# Changing a helical minibinder against a cysteine-rich CPCC domain protein

The target is a cysteine-rich CPCC domain-containing protein from Actinomycetes, possibly just one domain of it. The binder has 92 residues.

Target sequence: MSETLRSNERYREGSCPCPCCGYLVHDSPPGSYDICRVCFWEDDLVQLRWPWYIDGANSESLVEAQNQYCTDIHAGRSRLSKWFAKKGPLKESEFRPIDPEIDNFDSVHDTKYEWPKDNTLLYWWRSSFWMRNE

Starting binder: DEEEEFERIEEYFERLLRILRVLLEAAAREAGSEEAFEREARRLKRALIGKFELYIAKNFPGMLRYFRYYRRRFERYFERLYRRLLEELRRR

Folding the sequences together gives this model.
Amino acid sequence: MSETLRSNERYREGSCPCPCCGYLVHDSPPGSYDICRVCFWEDDLVQLRWPWYIDGANSESLVEAQNQYCTDIHAGRSRLSKWFAKKGPLKESEFRPIDPEIDNFDSVHDTKYEWPKDNTLLYWWRSSFWMRNE
Amino acid sequence: DEEEEFERIEEYFERLLRILRVLLEAAAREAGSEEAFEREARRLKRALIGKFELYIAKNFPGMLRYFRYYRRRFERYFERLYRRLLEELRRR
Repeated sequence: MSETLRSNERYREGSCPCPCCGYLVHDSPPGSYDICRVCFWEDDLVQLRWPWYIDGANSESLVEAQNQYCTDIHAGRSRLSKWFAKKGPLKESEFRPIDPEIDNFDSVHDTKYEWPKDNTLLYWWRSSFWMRNE
Repeated sequence: DEEEEFERIEEYFERLLRILRVLLEAAAREAGSEEAFEREARRLKRALIGKFELYIAKNFPGMLRYFRYYRRRFERYFERLYRRLLEELRRR
């Protein structure tokens, strides 16, 4: 068995990404309510399902939190970003913030789609995203 | 229509608080330390409030605007129960 197969141990411990920042901090599928140690987003499945929904586990929506995180990093206001680059968890390589022009989430106020059976299909940056061609 | 949805949500919420009480009391009985009880209590708190949010989201998504009100009620109940159980654990 190669070292590459054993390196999949990272999927067993923090192998699921935070949807706000993309770092692999969660050891369970979305909805744990655990707090990401990189960006402090609480892992709320409902706010992932509807990324503009506010006042869930987090007061801000997922999209708002992504924008705030990106703004803080670009402004250099996060001392933790340098620490995480050197000593923190890995970031999922294809991760990007939600792009409303191509990531076609429905609205909590006008739901068109049932929930996916596998909630990791809600990860919009992956080819497996269930509403990509809707 | 909203009154019926509110009644169903209230019924589910009250069942969840009863489940929380049973599970927290068991966690306190089985804990080997205060630290072990605190870890399990936080886990249960997160799991149950997440179940409640998901219940609303899947059955009555238009009522999600009230979730934060229920979260505050849940957290007040949890805190009172947790403090009581922690004090009982300390007296053993």

The target's site combines strand residues Y33, D34, I35 and E42, helical L45 and V46, and loop residues including D44, W50, Y53, D55, G56, A57 and W115. Binder helices 2 and 3 face it. All structures and binding effects here are model predictions, and experiments might show otherwise. Each variant is built on the current lead and compared with it.

## A47→R

Binder A47, in helix 2, has no lasting contact with the target. Verdict: a predicted improvement, which becomes the lead.

R47 only grazes target S32, but neighbouring binder R46 gains a hydrogen bond to the backbone of target Y33 and contacts with I35 and E42. The benefit may therefore be indirect, through better seating of R46.

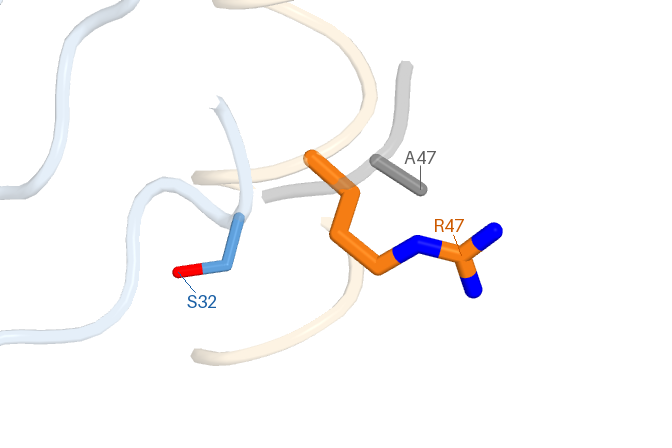
A47→R beside target S32, with the old side chain gray, the new one orange and target residues blue. The close-ups each come from a single predicted structure, whose polar contacts are dashed; some don't hold up in repeat predictions, and the text doesn't count them.

## R46→L/R68→E

Binder R46 bonds to the target's Y33 backbone, forms a salt bridge with D34 and lies against I35 and E42. R68, in helix 3, pairs with target D55. Computed for this variant: much weaker binding.

The binder cannot be placed reliably. Leucine has no polar groups to replace arginine's, and glutamate would face an acid, so either change could be responsible.

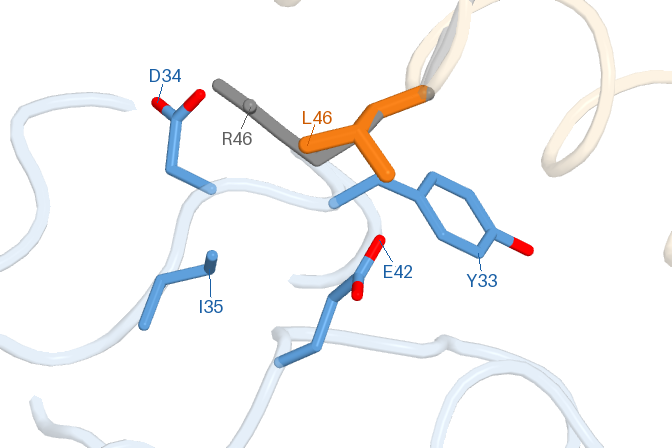
R46→L laid onto the earlier design's pose, with target Y33, D34, I35 and E42.

## E53→K

Binder E53, in helix 2, hydrogen-bonds to target Y53, touches V46 and sits near the like-charged D44. Relative to the current lead, predicted binding deteriorates sharply.

No dependable pose emerges. Lysine might seem a natural partner for target D44, but it cannot accept hydrogen bonds, which may matter more here.

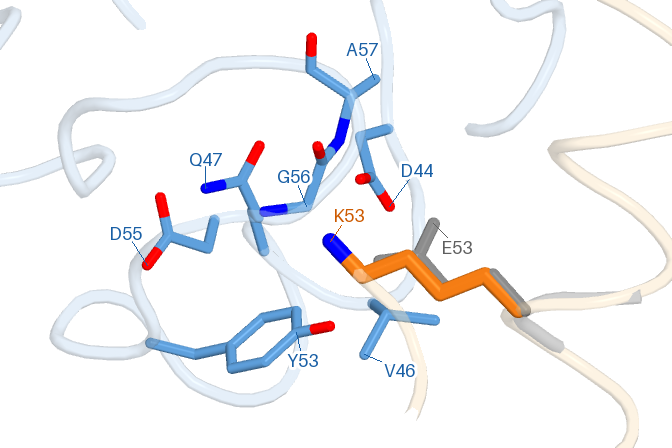
E53→K laid onto the earlier design's pose, with target residues including D44, V46 and Y53.

## R68→K/R71→K

In helix 3, binder R68 pairs with target D55, and R71 hydrogen-bonds to the G56 backbone. Verdict: an improved binder in the model, and both lysines are carried forward.

K68 rests against target D55, while K71 bonds to the backbones of both G56 and A57. Lysine keeps the positive charge, and its smaller tip may fit this loop better, though neither change is tested alone.

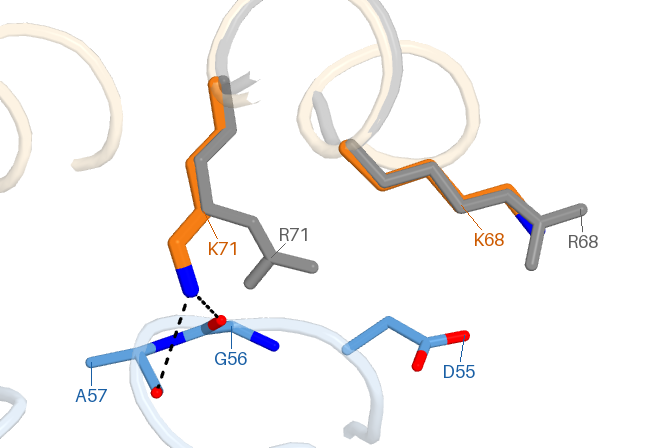
R68→K/R71→K with target D55, G56 and A57.

## E53→H/Y77→F

Binder E53 now hydrogen-bonds to target Y33 as well as Y53. Y77, in helix 3, makes no steady contact. The computed result is far weaker binding.

H53 bonds to target D44 and Y53 and touches V46 and G56, but the Y33 bond is gone. Binder L64 also loses target W50, and K71 its bond to target A57. F77 stays uninvolved, so the ring at 53 is the likelier disturbance.

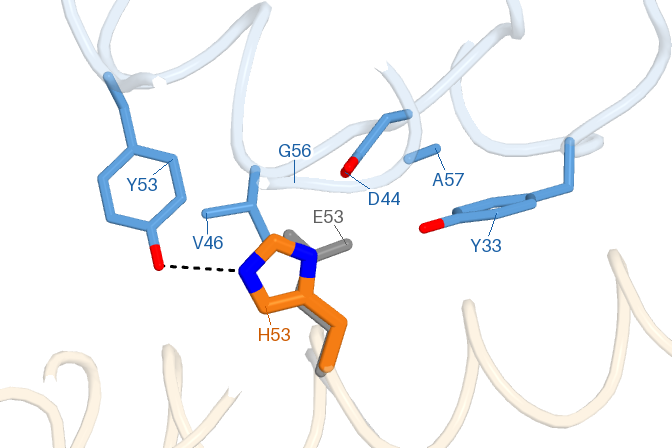
E53→H with target Y33, D44, V46, Y53, G56 and A57.

## G50→V/E53→K

Binder G50, in helix 2, brushes target Y33, and E53 bonds to target Y33 and Y53. Against the current lead, modelled binding falls steeply.

The model settles on no pose. Valine might crowd target Y33, but K53 alone had the same effect earlier, so little can be concluded about position 50.

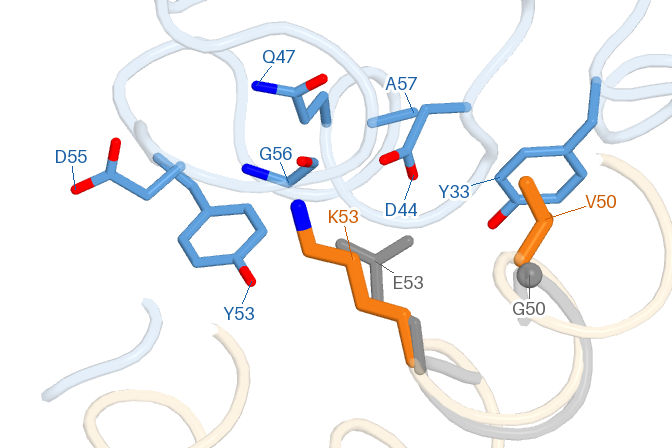
G50→V/E53→K laid onto the earlier design's pose, with target residues including Y33, D44 and Y53.

## L54→M/K71→N

Binder L54, in helix 2, nestles against target L45 and W115, while K71 bonds to the target backbone at G56 and A57. Verdict: predicted to be severely impaired.

The complex has no trustworthy arrangement. Asparagine may be too short to reach the loop, or flexible methionine may fill the hydrophobic patch less well.

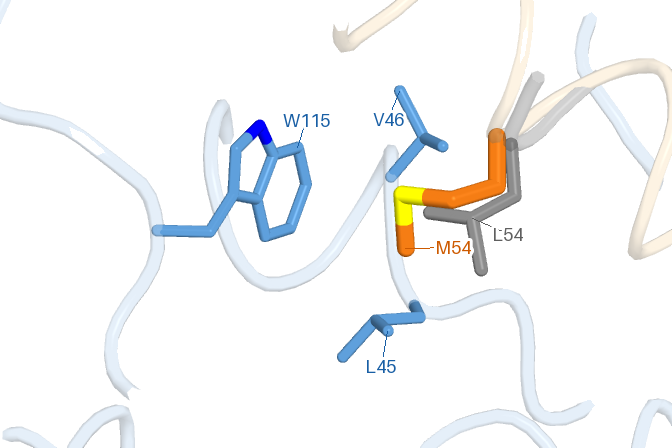
L54→M with target L45, V46 and W115.

## E53→K/L64→M

Binder E53 bonds to target Y33 and Y53, and L64, in helix 3, leans on target W50 and Y53. Binding is computed to be much weaker.

The placement is again uncertain, as in the earlier K53 variants. Methionine does not rescue it, and its own effect remains unknown.

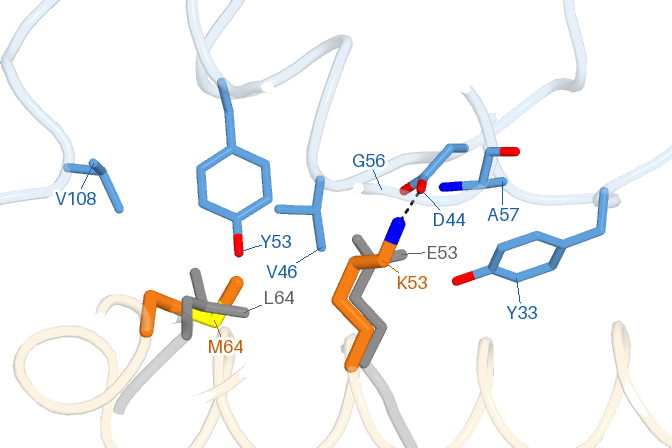
E53→K/L64→M with target residues including Y33, D44, Y53 and V108.

## R47→Q/E53→H

Binder R47 lightly touches target S32 and Y33, and E53 holds its bonds to target Y33 and Y53. Compared with the lead, predicted binding worsens greatly.

Q47 makes no lasting contact. H53 again trades target Y33 for D44, while binder L64 loses target W50 and K71 loses target A57. These recurring losses point toward histidine, though glutamine may add to the cost.

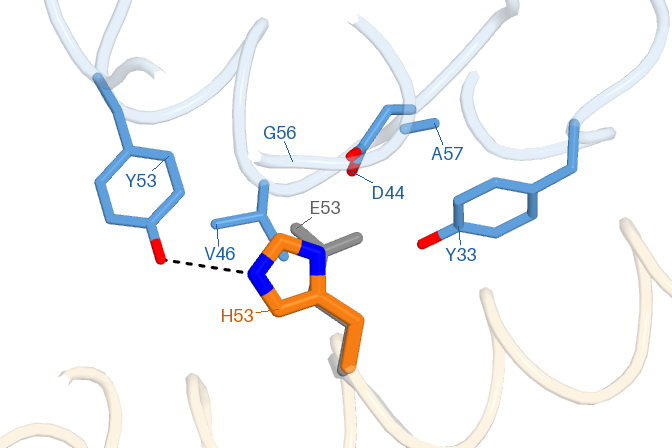
E53→H among target Y33, D44, V46, Y53, G56 and A57.

## P61→V/R72→E

In helix 3, binder P61 only skims target W50 and V108, and R72 has no steady partner. Verdict: predicted to bind better, so both changes join the lead.

V61 sits against target W50, E72 makes no regular contact, and binder E53 loses its bond to target Y53. Hydrophobic contact with the tryptophan ring plausibly explains the gain, but a charge effect from E72 cannot be excluded.

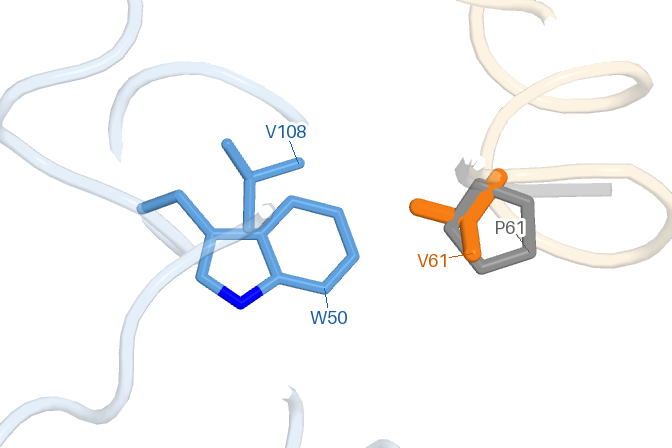
P61→V with target W50 and V108.

## E53→H

In the current lead, binder E53 bonds to target Y33 and touches V46, still close to D44. Computed for histidine alone: weaker binding.

H53 bonds to target D44 and Y53 in place of Y33. Binder K68 loses its contact and salt bridge with target D55, and K71 its bond to target A57. The ring seems to gain local contacts at the expense of helix 3's hold on the loop.

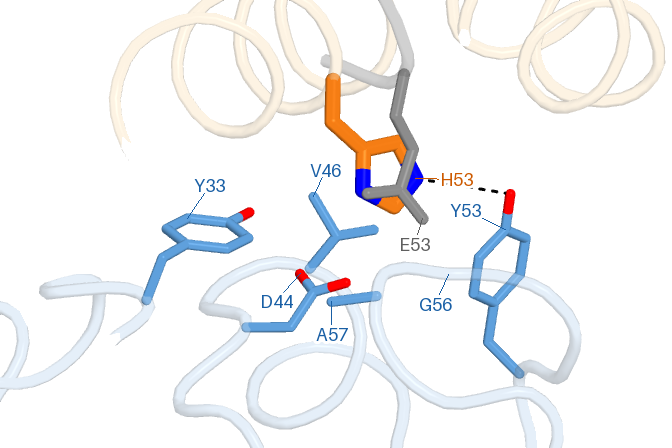
E53→H with target residues including Y33, D44 and Y53.

## R46→A/F67→I

Binder R46 bonds to the target's Y33 backbone and lies along I35 and E42. F67, in helix 3, covers target G56. Relative to the current lead, expected binding drops sharply.

No reliable pose is found. Alanine cannot reach as arginine does, and branched isoleucine may cover glycine less well than a flat ring. Their effects cannot be separated.

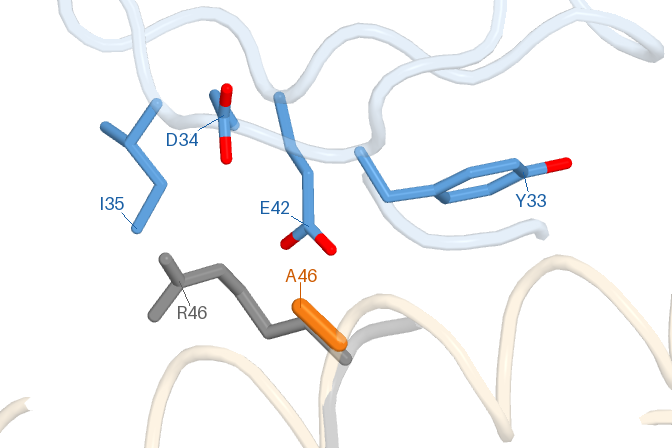
R46→A laid onto the earlier design's pose, with target Y33, D34, I35 and E42.

## R46→Y

Here binder R46 changes alone, from the same contacts with target Y33, I35 and E42. Verdict: a greatly impaired binder in the model.

Y46 rests on target Y33 without the backbone bond, and binder R47 loses the salt bridge it makes with target D34 in the lead. Together with the leucine and alanine variants, this suggests that the acidic strand region needs arginine's reach, charge and hydrogen-bond donors.

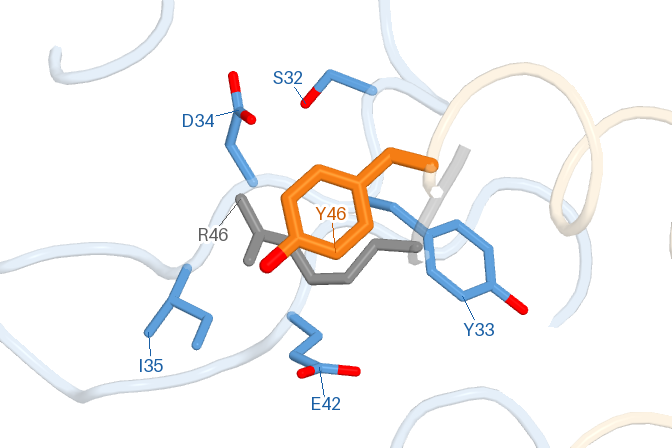
R46→Y with target S32, Y33, D34, I35 and E42.

## E25→R/V61→P

Binder E25, in helix 1, has no steady target contact, while V61 touches target W50. The computation gives far weaker binding.

R25 remains uninvolved. P61 meets target T111 instead of W50, and binder E53 regains its bond to target Y53. This supports a role for valine against the tryptophan, although the distant charge reversal may contribute.

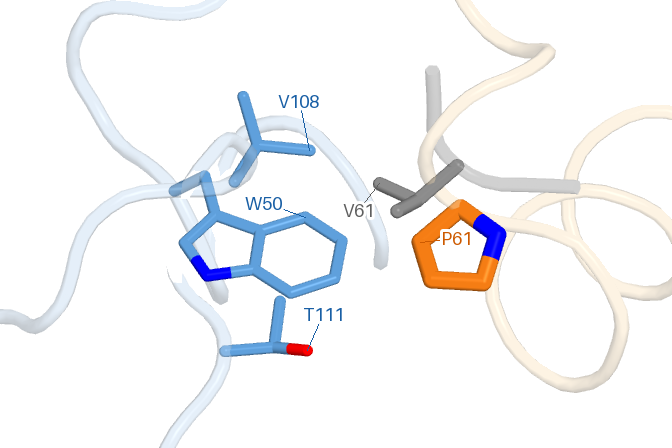
V61→P with target W50, V108 and T111.

## E53→S

Binder E53 bonds to target Y33 and touches V46, with D44 nearby. Measured against the lead within the model, predicted binding deteriorates greatly.

S53 hardly reaches target D44 and V46, and a new backbone hydrogen bond from binder L64 to target Y53 does not compensate. Lysine, histidine and serine all remove the like-charge pairing yet fare worse, suggesting that glutamate's length and hydrogen bonding outweigh the repulsion.

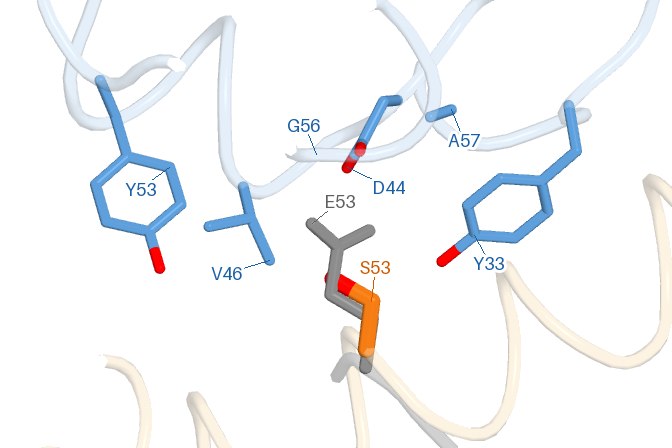
E53→S with target Y33, D44, V46, Y53, G56 and A57.

## R47→A/F67→H

Binder R47 forms a salt bridge with target D34, and F67 lies over G56. Verdict: predicted to be a much poorer binder.

A47 has no steady contact. H67 still covers target G56 and adds a bond to the D55 backbone. Losing the salt bridge is a likely cost, consistent with the earlier gain from A47→R, but the more polar ring may also hurt.

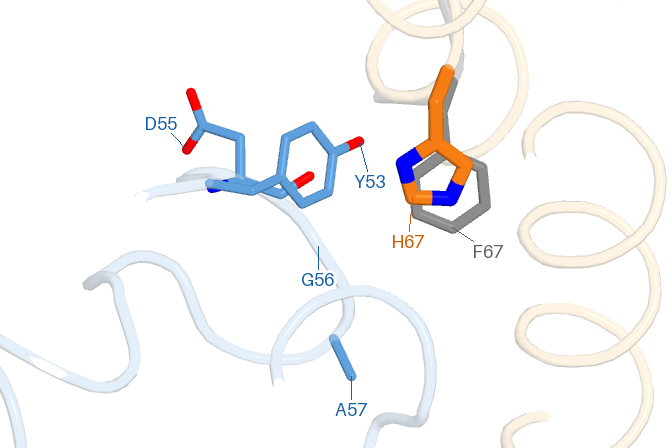
F67→H with target Y53, D55, G56 and A57.

## A28→F

Binder A28, in helix 1, makes no lasting target contact. Computed binding is essentially unaltered, and the lead stays as it is.

F28 does not engage the target either, so its added hydrophobic surface apparently offers nothing to the interface.

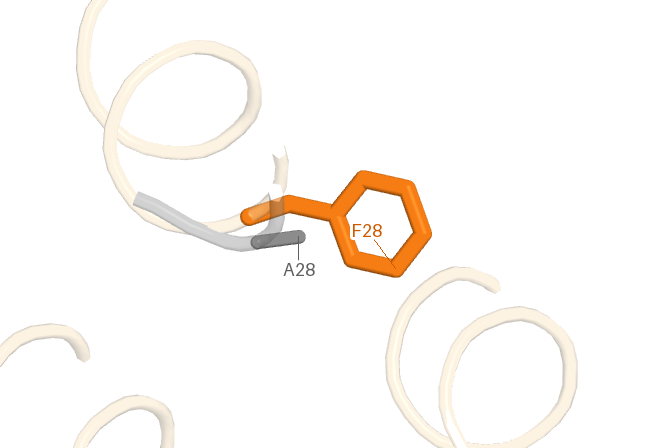
A28→F, with no target residue close enough to be drawn.

## The resulting design

The best design carries A47→R, P61→V, R68→K, R71→K and R72→E. It is predicted to bind far better than the start, with a confidently modelled interface.

Final binder: DEEEEFERIEEYFERLLRILRVLLEAAAREAGSEEAFEREARRLKRRLIGKFELYIAKNFVGMLRYFKYYKERFERYFERLYRRLLEELRRR

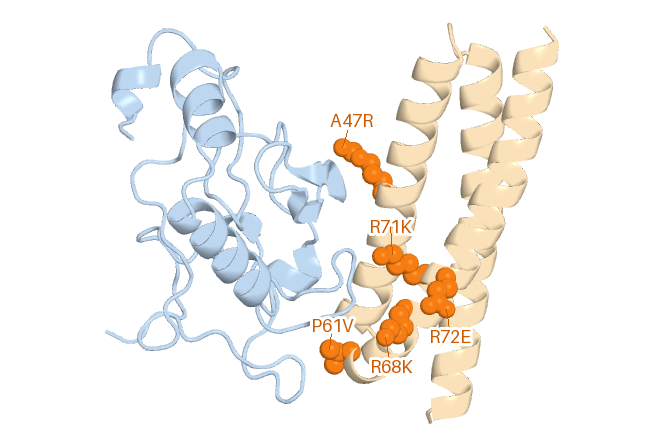
The whole final complex, with the target pale blue, the binder pale orange and side chains that differ from the start as orange spheres.

## What this target wants

The predictions favor long, positive side chains at both ends of the site. In helix 2, binder R46 bonds to the target's Y33 backbone and R47 pairs with D34. In helix 3, K68 pairs with target D55 and K71 bonds to the G56 and A57 backbone. Between them the model prefers glutamate at binder position 53, bonded to target Y33, despite the nearby D44.

The favored design also covers the target's hydrophobic surface, with binder L54 on L45 and W115, binder A57 on V46, V61 on W50, L64 on W50 and Y53, and F67 on G56. The flexible K58 rests on target W115. These positions are less well established, having been changed only in pairs or not at all.

The predictions argue against replacing binder R46 with a nonpolar or aromatic residue, putting lysine, histidine or serine at 53, or returning 47 to alanine. With less certainty, they disfavor proline at 61, an acid at 68 and a short side chain at 71. A new hydrogen bond or an apparent charge match is not enough when existing contacts are lost to make it.